Scientist: The target is the restriction system protein Mrr-like N-terminal domain-containing protein from Poribacteria bacterium, possibly just one domain of it: MSITGKKELEKPILEILADGKEWERMALVVELASRLSLTDAELSEGLGGRHAETISKSKLYRYANRAMEDLQVDGFIENPEHGIWRIKT

The starting binder is a nanobody: QVQLVESGGGLVQAGGSLRLSCAASGFTFSTHPVHWYRQAPGKEREWVAAINNDGSSTHYADSVKGRFTISRDNAKNTVYLQMNSLKPEDTAVYYCNVIGLDRRGIRVAYWGQGTQVTVSA

Structure prediction before any mutation:
């Protein structure tokens, strides 16, 4: 399975956040990787044809951040403090 | 006290339409985004659609985009899901969901009891 854009991530992000609990950003991205059943190779996909050394340098991390920003701007999720995400009340 | 009640489900032939309602009592929808989820037997709950507090933004899962429309009537404290061109794959219990505050000001996920949608081939 390969991630082709941020739009694919909005659905699983909203499913993760559905219980109303707060999620630390990296924990959310790790949970995304698990729910999408991403392989080590897919998680290692990086920019410029090199393996990403950590999740924070991966395509998943970048696309997840962009998806969360879009959902926040549209009023569906919020960032109550640095690195913490939840469904907007 | 706080209740969400879904209604409008039923049995329909493929290609048909249904309109679901989610009515709230005990709190005011107009300040909250509202989400629809669905769950088929033996499967995990799946996000379907969302509408922000004033209805100016909507989002849909790819599997329903172009067929489903979420809307709200804040004067009636109600959110709707218009489902057109229904497919057997849409068969599920549909739930509305809101994250609100309880009397202590603590965040709580509110879910209704759900309404069954069954789409026959």
């Amino acid at each position: 399975m390969s991630i082709t854009g941020k739009k694919e991530l909005e659905k699983p992000i909203l499913e993760i956040l559905a219980d109303g609990k707060e999620w630390e950003r990296m924990a959310l991205v790790v949970e995304l990787a698990s729910r999408l059943s991403l392989t080590d190779a897919e998680l290692s996909e990086g920019l410029g044809g090199r393996h990403a050394e950590t999740i924070s340098k991966s395509k998943l991390y970048r696309y997840a951040n962009r998806a969360m920003e879009d959902l926040q701007v549209d009023g569906f999720i919020e960032n109550p403090e640095h690195g913490i995400w939840r469904i907007k009340t | 006290q706080v209740q969400l009640v879904e209604s409008g489900g039923g049995l329909v032939q493929a290609g048909g339409s249904l309109r679901l309602s989610c009515a709230a009592s005990g709190f005011t929808f107009s300040t909250h985004p509202v989400h629809w989820y669905r769950q088929a037997p033996g499967k995990e709950r799946e996000w379907v659609a969302a509408i922000n507090n004033d209805g100016s933004s909507t989002h849909y899962a790819d599997s329903v985009k172009g067929r489903f429309t979420i809307s709200r009537d804040n004067a009636k404290n109600t959110v709707y899901l218009q489902m057109n061109s229904l497919k057997p794959e849409d068969t599920a219990v549909y739930y509305c969901n809101v994250i609100g505050l309880d009397r202590r000001g603590i965040r709580v996920a509110y879910w209704g009891q759900g309404t069954q949608v069954t789409v026959s081939a």

Where do they meet?

Colleague: The site includes the target's helical residues E10, K11, L14, E15 and D74, and its loops around G20, F76 and I87. The binder's framework covers K11 to A18, CDR2 faces D74 and F76, CDR1 meets K88 and T89, and CDR3 reaches G20, E78 and I87. Numbering is sequential along each chain, with no antibody scheme. All structures and binding effects here are computed predictions, not measurements.

Scientist: Binder P33, in CDR1, rests against target K88. True or false: P33->V is predicted to bind less tightly than the starting design.

Colleague: True. Valine touches target F76 and makes a backbone hydrogen bond with T89, but contacts with target K11, E15 and D19 are lost elsewhere. Proline may help position the binder. The start remains the parent sequence, the best design so far, on which each trial builds.

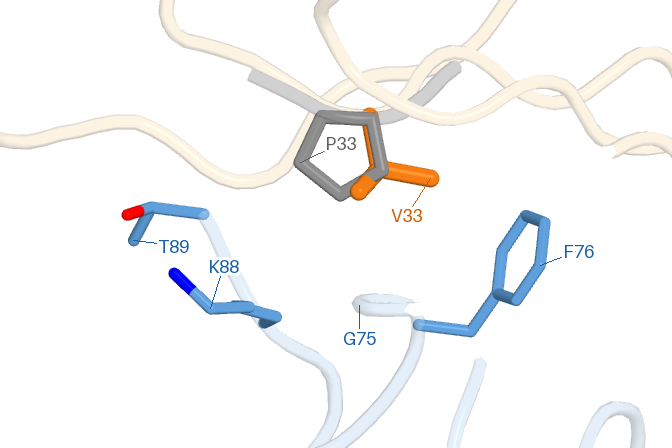
P33->V near target F76, K88 and T89, with the old side chain gray, the new one orange and target residues blue. Here and below, any dashes link polar atoms that lie close in one sampled model; the description keeps to bonds found in a majority of the models.

Scientist: Binder S57, in CDR2, touches target D74 and F76, while I99, in CDR3, touches target G20 and I87. In which direction does S57->R/I99->Y push binding?

Colleague: Downward, in the prediction. Arginine adds a salt bridge to target D74 and tyrosine a hydrogen bond to G20's backbone, while several contacts elsewhere rearrange. This trial alone cannot separate the two effects.

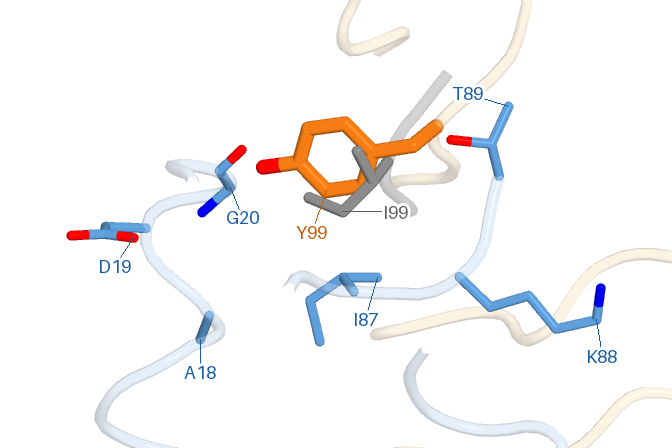
I99->Y near target G20 and I87.

Scientist: Can you tell me how binding shifts, if at all, with only S57->R, at that serine beside target D74 and F76?

Colleague: Predicted binding shifts upward. Arginine keeps both contacts and pairs its positive charge with target D74, which probably explains the gain. That points to tyrosine as the burden in the previous pair. S57->R enters the parent sequence.

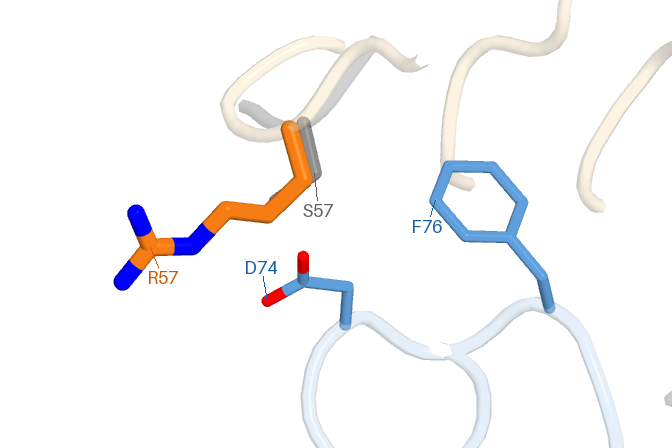
S57->R beside target D74 and F76.

Scientist: Estimate whether I99->E, replacing the isoleucine against target G20 and I87, improves, impairs or maintains binding.

Colleague: It is expected to impair binding severely. No reliable bound arrangement emerges, so its contacts are unknown. Burying a charge against the target's nonpolar I87 would plausibly be costly.

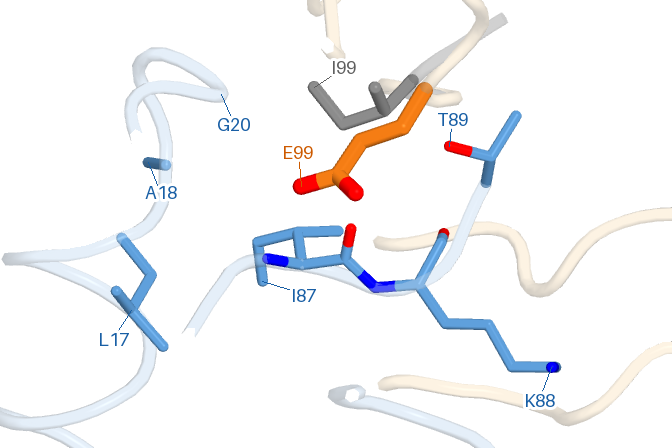
I99->E overlaid on the parent's pose, near target G20 and I87.

Scientist: Binder R57 touches target F76 and pairs with D74. Would you label R57->G a gain, a loss or neutral?

Colleague: A large predicted loss, with no dependable placement on the target. Glycine removes the side chain and may also make CDR2 too flexible.

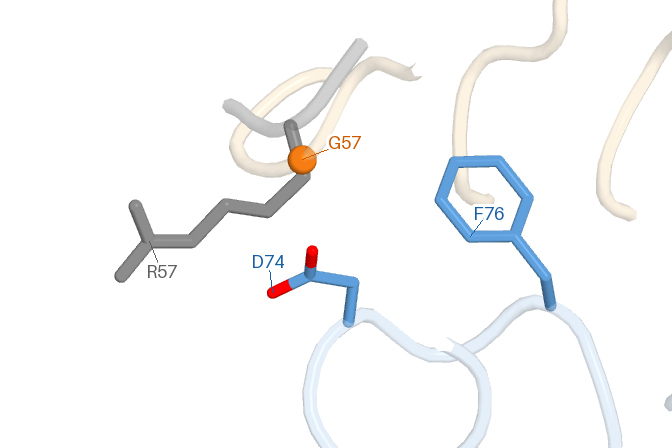
R57->G beside target D74 and F76.

Scientist: Binder P33 now contacts target F76 and K88, and I51 in CDR2 grazes that F76. True or false: P33->V/I51->V binds less tightly than the parent sequence.

Colleague: True, it is predicted to bind far less tightly. V33 keeps target F76 but loses K88, V51 stays peripheral, and binder W111 leaves target A18. This agrees with the earlier P33->V trial, though I51->V's share is unknown.

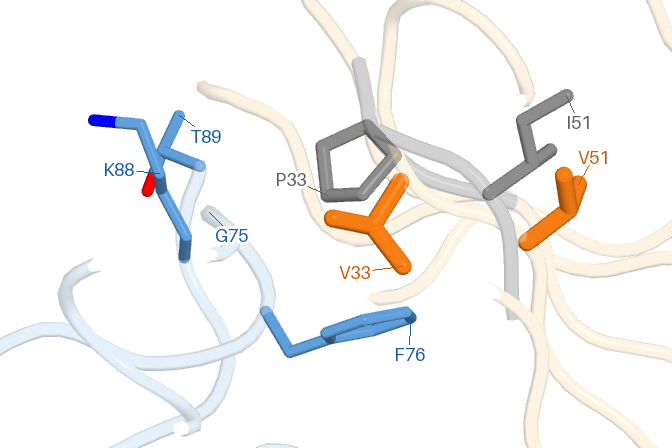
P33->V/I51->V near target F76, K88 and T89.

Scientist: Which way does I99->L push binding, at the contact with target G20 and I87?

Colleague: Sharply downward in the prediction, leaving the binder's position uncertain. Leucine matches isoleucine in size and is similarly nonpolar, but branches farther from the backbone, so shape seems to matter here.

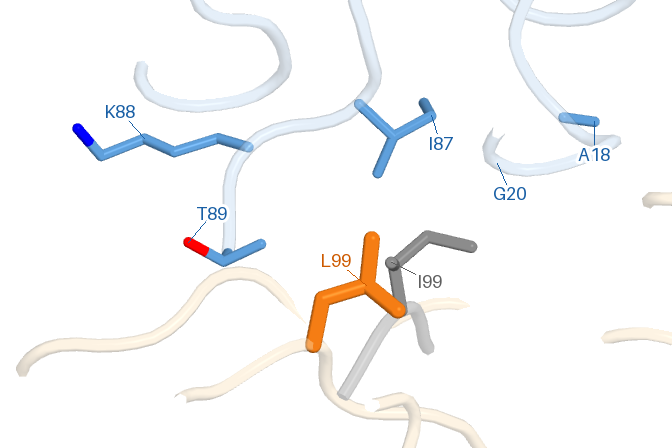
I99->L near target G20 and I87.

Scientist: Binder R57 meets target D74 and F76, and L101 in CDR3 leans on target T89. How does binding shift, if at all, with R57->H/L101->F?

Colleague: Computed binding shifts far downward, and no convincing complex forms. Histidine, shorter and mostly neutral, probably cannot replace the salt bridge, but the bulkier phenylalanine could also contribute.

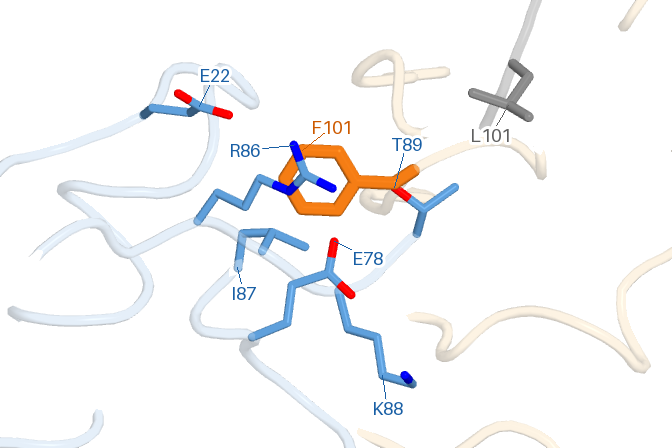
L101->F overlaid on the parent's pose, near target R86 and T89.

Scientist: Binder R107, in CDR3, hydrogen bonds to target T89 and the backbones of G20 and I87. It also forms a salt bridge with target E78 and lies against the like-charged R86. What is your estimate for R107->Y?

Colleague: It likely impairs binding greatly, with no trustworthy docking predicted. Tyrosine presumably cannot reproduce that polar network, which seems to outweigh any repulsion from target R86.

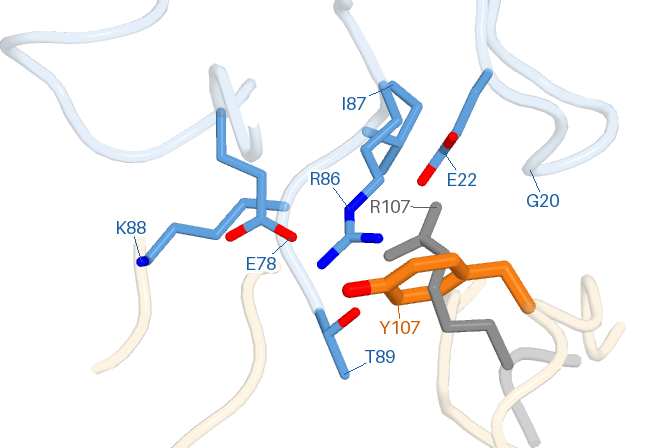
R107->Y overlaid on the parent's pose, near target G20, E78, R86 and I87.

Scientist: Binder G100, in CDR3, only brushes target T89. Is G100->L a gain, a loss or neutral?

Colleague: A predicted gain. Leucine itself still hardly reaches T89. Elsewhere, binder H59 and R107 settle against target E10 and G20 respectively, while binder P33 and Y37 lose contacts. These changes offer no clear explanation, though replacing glycine may stiffen the loop. G100->L joins S57->R in the parent sequence.

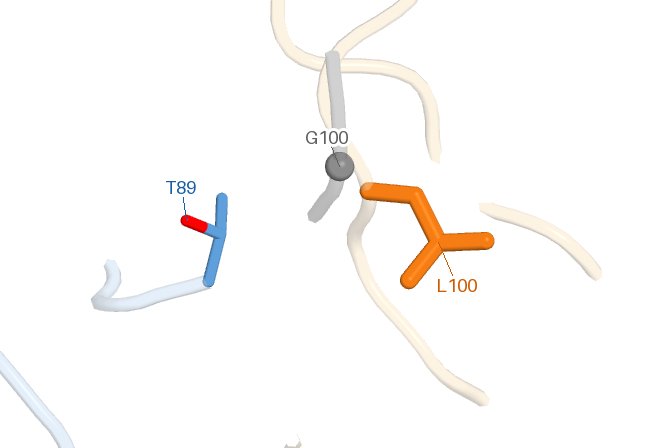
G100->L near target T89.

Scientist: Binder R57 now engages only target D74, its salt bridge partner. True or false: R57->M binds less tightly than the parent sequence.

Colleague: True, as modelled. Methionine lies against target D74 and F76 but has no charge to pair, suggesting that length alone is insufficient.

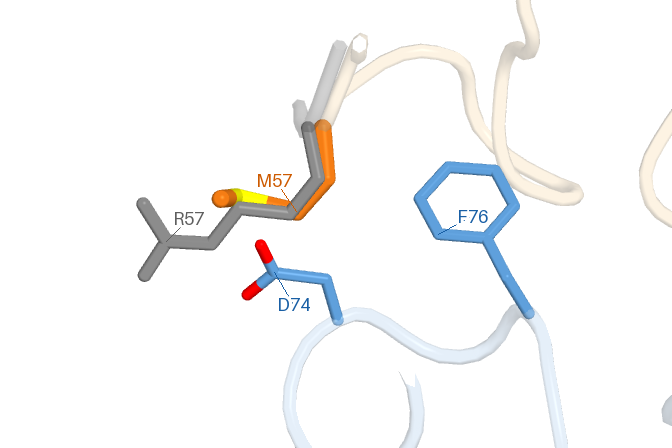
R57->M beside target D74 and F76.

Scientist: Binder I99 now rests on target I87 alone. In which direction does I99->A push binding?

Colleague: Predicted binding falls steeply, and the binder finds no definite seat. Alanine is probably too short to maintain that nonpolar contact.

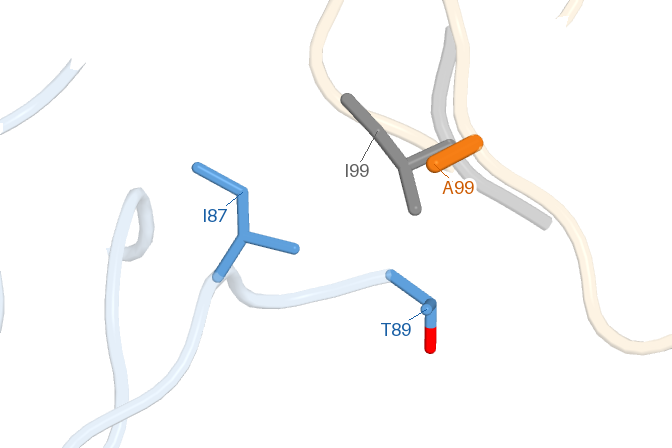
I99->A overlaid on the parent's pose, near target I87 and T89.

Scientist: Binder T31, in CDR1, skims target T89, while I99 touches target I87. Could you tell me whether binding shifts with T31->L/I99->E?

Colleague: It is predicted to shift far downward, without a reliable structure to inspect. I99->E alone does similar damage in an earlier parent sequence, so it may suffice here. The effect of T31->L is unresolved.

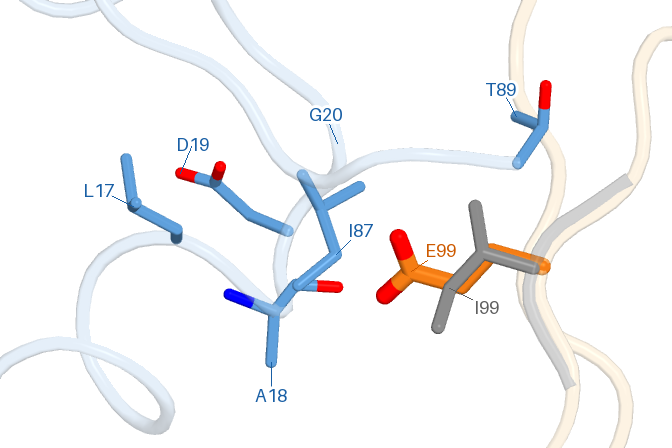
I99->E overlaid on the parent's pose, near target G20, I87 and T89.

Scientist: R57->G/I99->L changes the binder's partners for target D74 and I87. Do you estimate that it improves, impairs or maintains binding?

Colleague: I expect it to impair binding heavily. The modelled placement is again uncertain, as with each substitution alone, and nothing suggests that either compensates for the other.

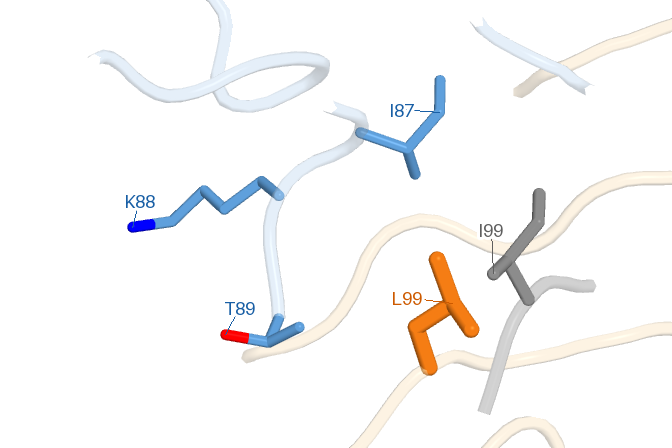
I99->L near target I87, K88 and T89.

Scientist: Binder H35, in CDR1, sits against target L14. Label H35->Y as gain, loss or neutral.

Colleague: A large predicted loss. Tyrosine keeps target L14, reaches F76 and I87, and hydrogen bonds to F76's backbone, while binder L101 leaves target T89. The contacts don't explain so large a drop, although fitting the larger ring may cause strain.

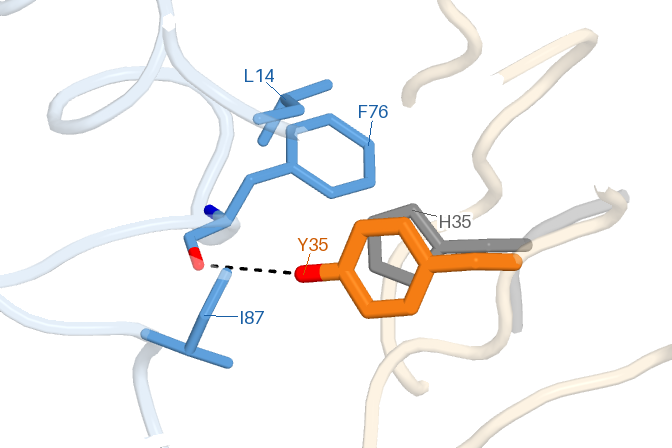
H35->Y among target L14, F76 and I87.

Scientist: R57->S returns the residue paired with target D74 to serine. True or false: it binds less tightly than the parent sequence.

Colleague: True, predicted binding is weaker. Serine touches target D74 and F76 without a salt bridge, again suggesting that the charge helps. Glycine's larger penalty probably involves something more, such as loop flexibility.

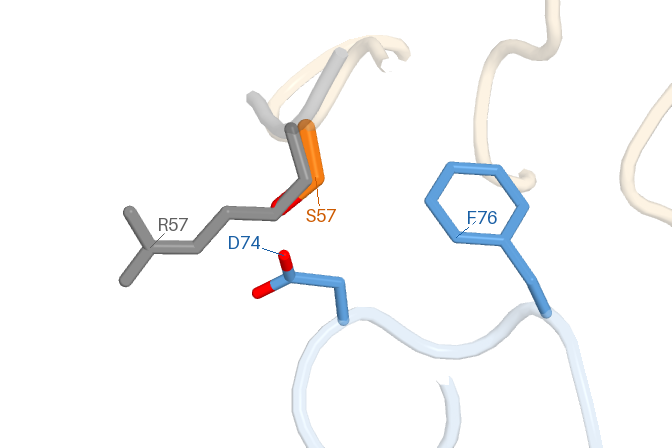
R57->S beside target D74 and F76.

Scientist: Binder H59, in CDR2, hydrogen bonds to target E10 and D74 and touches L71 and F76. Binder I99 contacts target I87. Which way does H59->R/I99->V push binding?

Colleague: Upward, by prediction. R59 keeps those neighbours, forms salt bridges with target E10 and D74, and hydrogen bonds to D70's backbone. V99 contacts target G20, I87 and T89. Arginine plausibly suits the acidic patch, and valine shares isoleucine's branching at the beta carbon, but neither can be credited separately. Both enter the parent sequence.

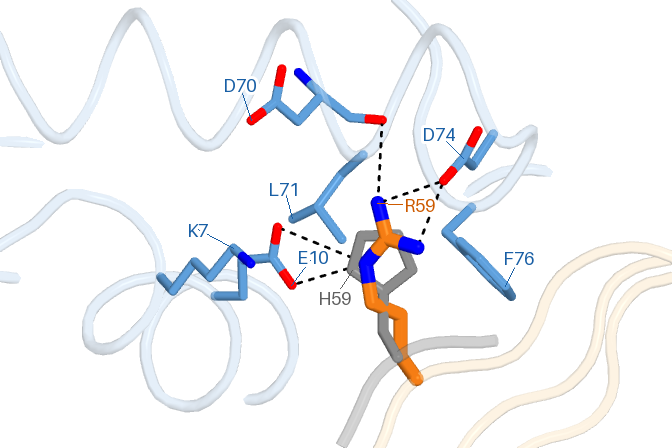
H59->R near target E10, D70, L71, D74 and F76.

Scientist: In this parent sequence, binder R57 touches target F76 and pairs with D74. How does binding shift, if at all, with R57->I?

Colleague: Modelled binding shifts far downward. The binder docks differently, and I57 has no consistent target partner. Beyond losing the charge, a branched nonpolar side chain may fit poorly here, since serine and methionine cost less in their trials.

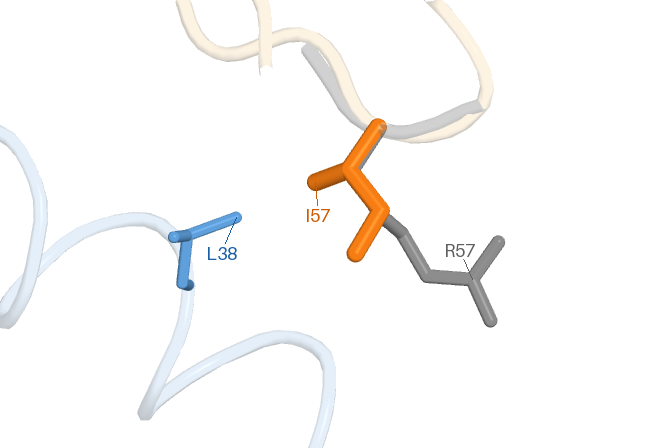
R57->I with the parent binder overlaid on the variant's pose, showing target L38.

Scientist: Which design is best overall?

Colleague: The one carrying S57->R/H59->R/I99->V/G100->L, predicted to bind far better than the start, with a confidently modelled interface: QVQLVESGGGLVQAGGSLRLSCAASGFTFSTHPVHWYRQAPGKEREWVAAINNDGSRTRYADSVKGRFTISRDNAKNTVYLQMNSLKPEDTAVYYCNVVLLDRRGIRVAYWGQGTQVTVSA

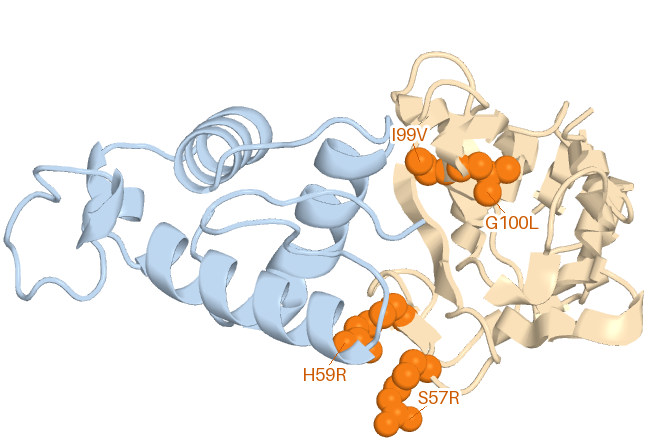
The final complex, with the target pale blue, the binder pale orange and side chains that differ from the start as orange spheres.

Scientist: What does this target want from a binder?

Colleague: The predictions favor long, positive side chains facing its acidic residues: binder R57 at target D74, R107 at target E78 and the nearby backbone, and probably R59 at target E10 and D74. At binder position 99 they favor a nonpolar, beta-branched residue against target I87, either isoleucine or valine, though valine appears only together with R59. They also prefer the binder's P33 to valine, H35 to tyrosine and L100 to glycine. The framework's E46 and W47 keep their contacts along the target's K11 to E15 stretch, but no trial varies them.

The substitutions to avoid, by these predictions, are uncharged replacements at binder position 57, especially glycine or isoleucine, tyrosine at 35 or 107, and glutamate, alanine, leucine or tyrosine at 99.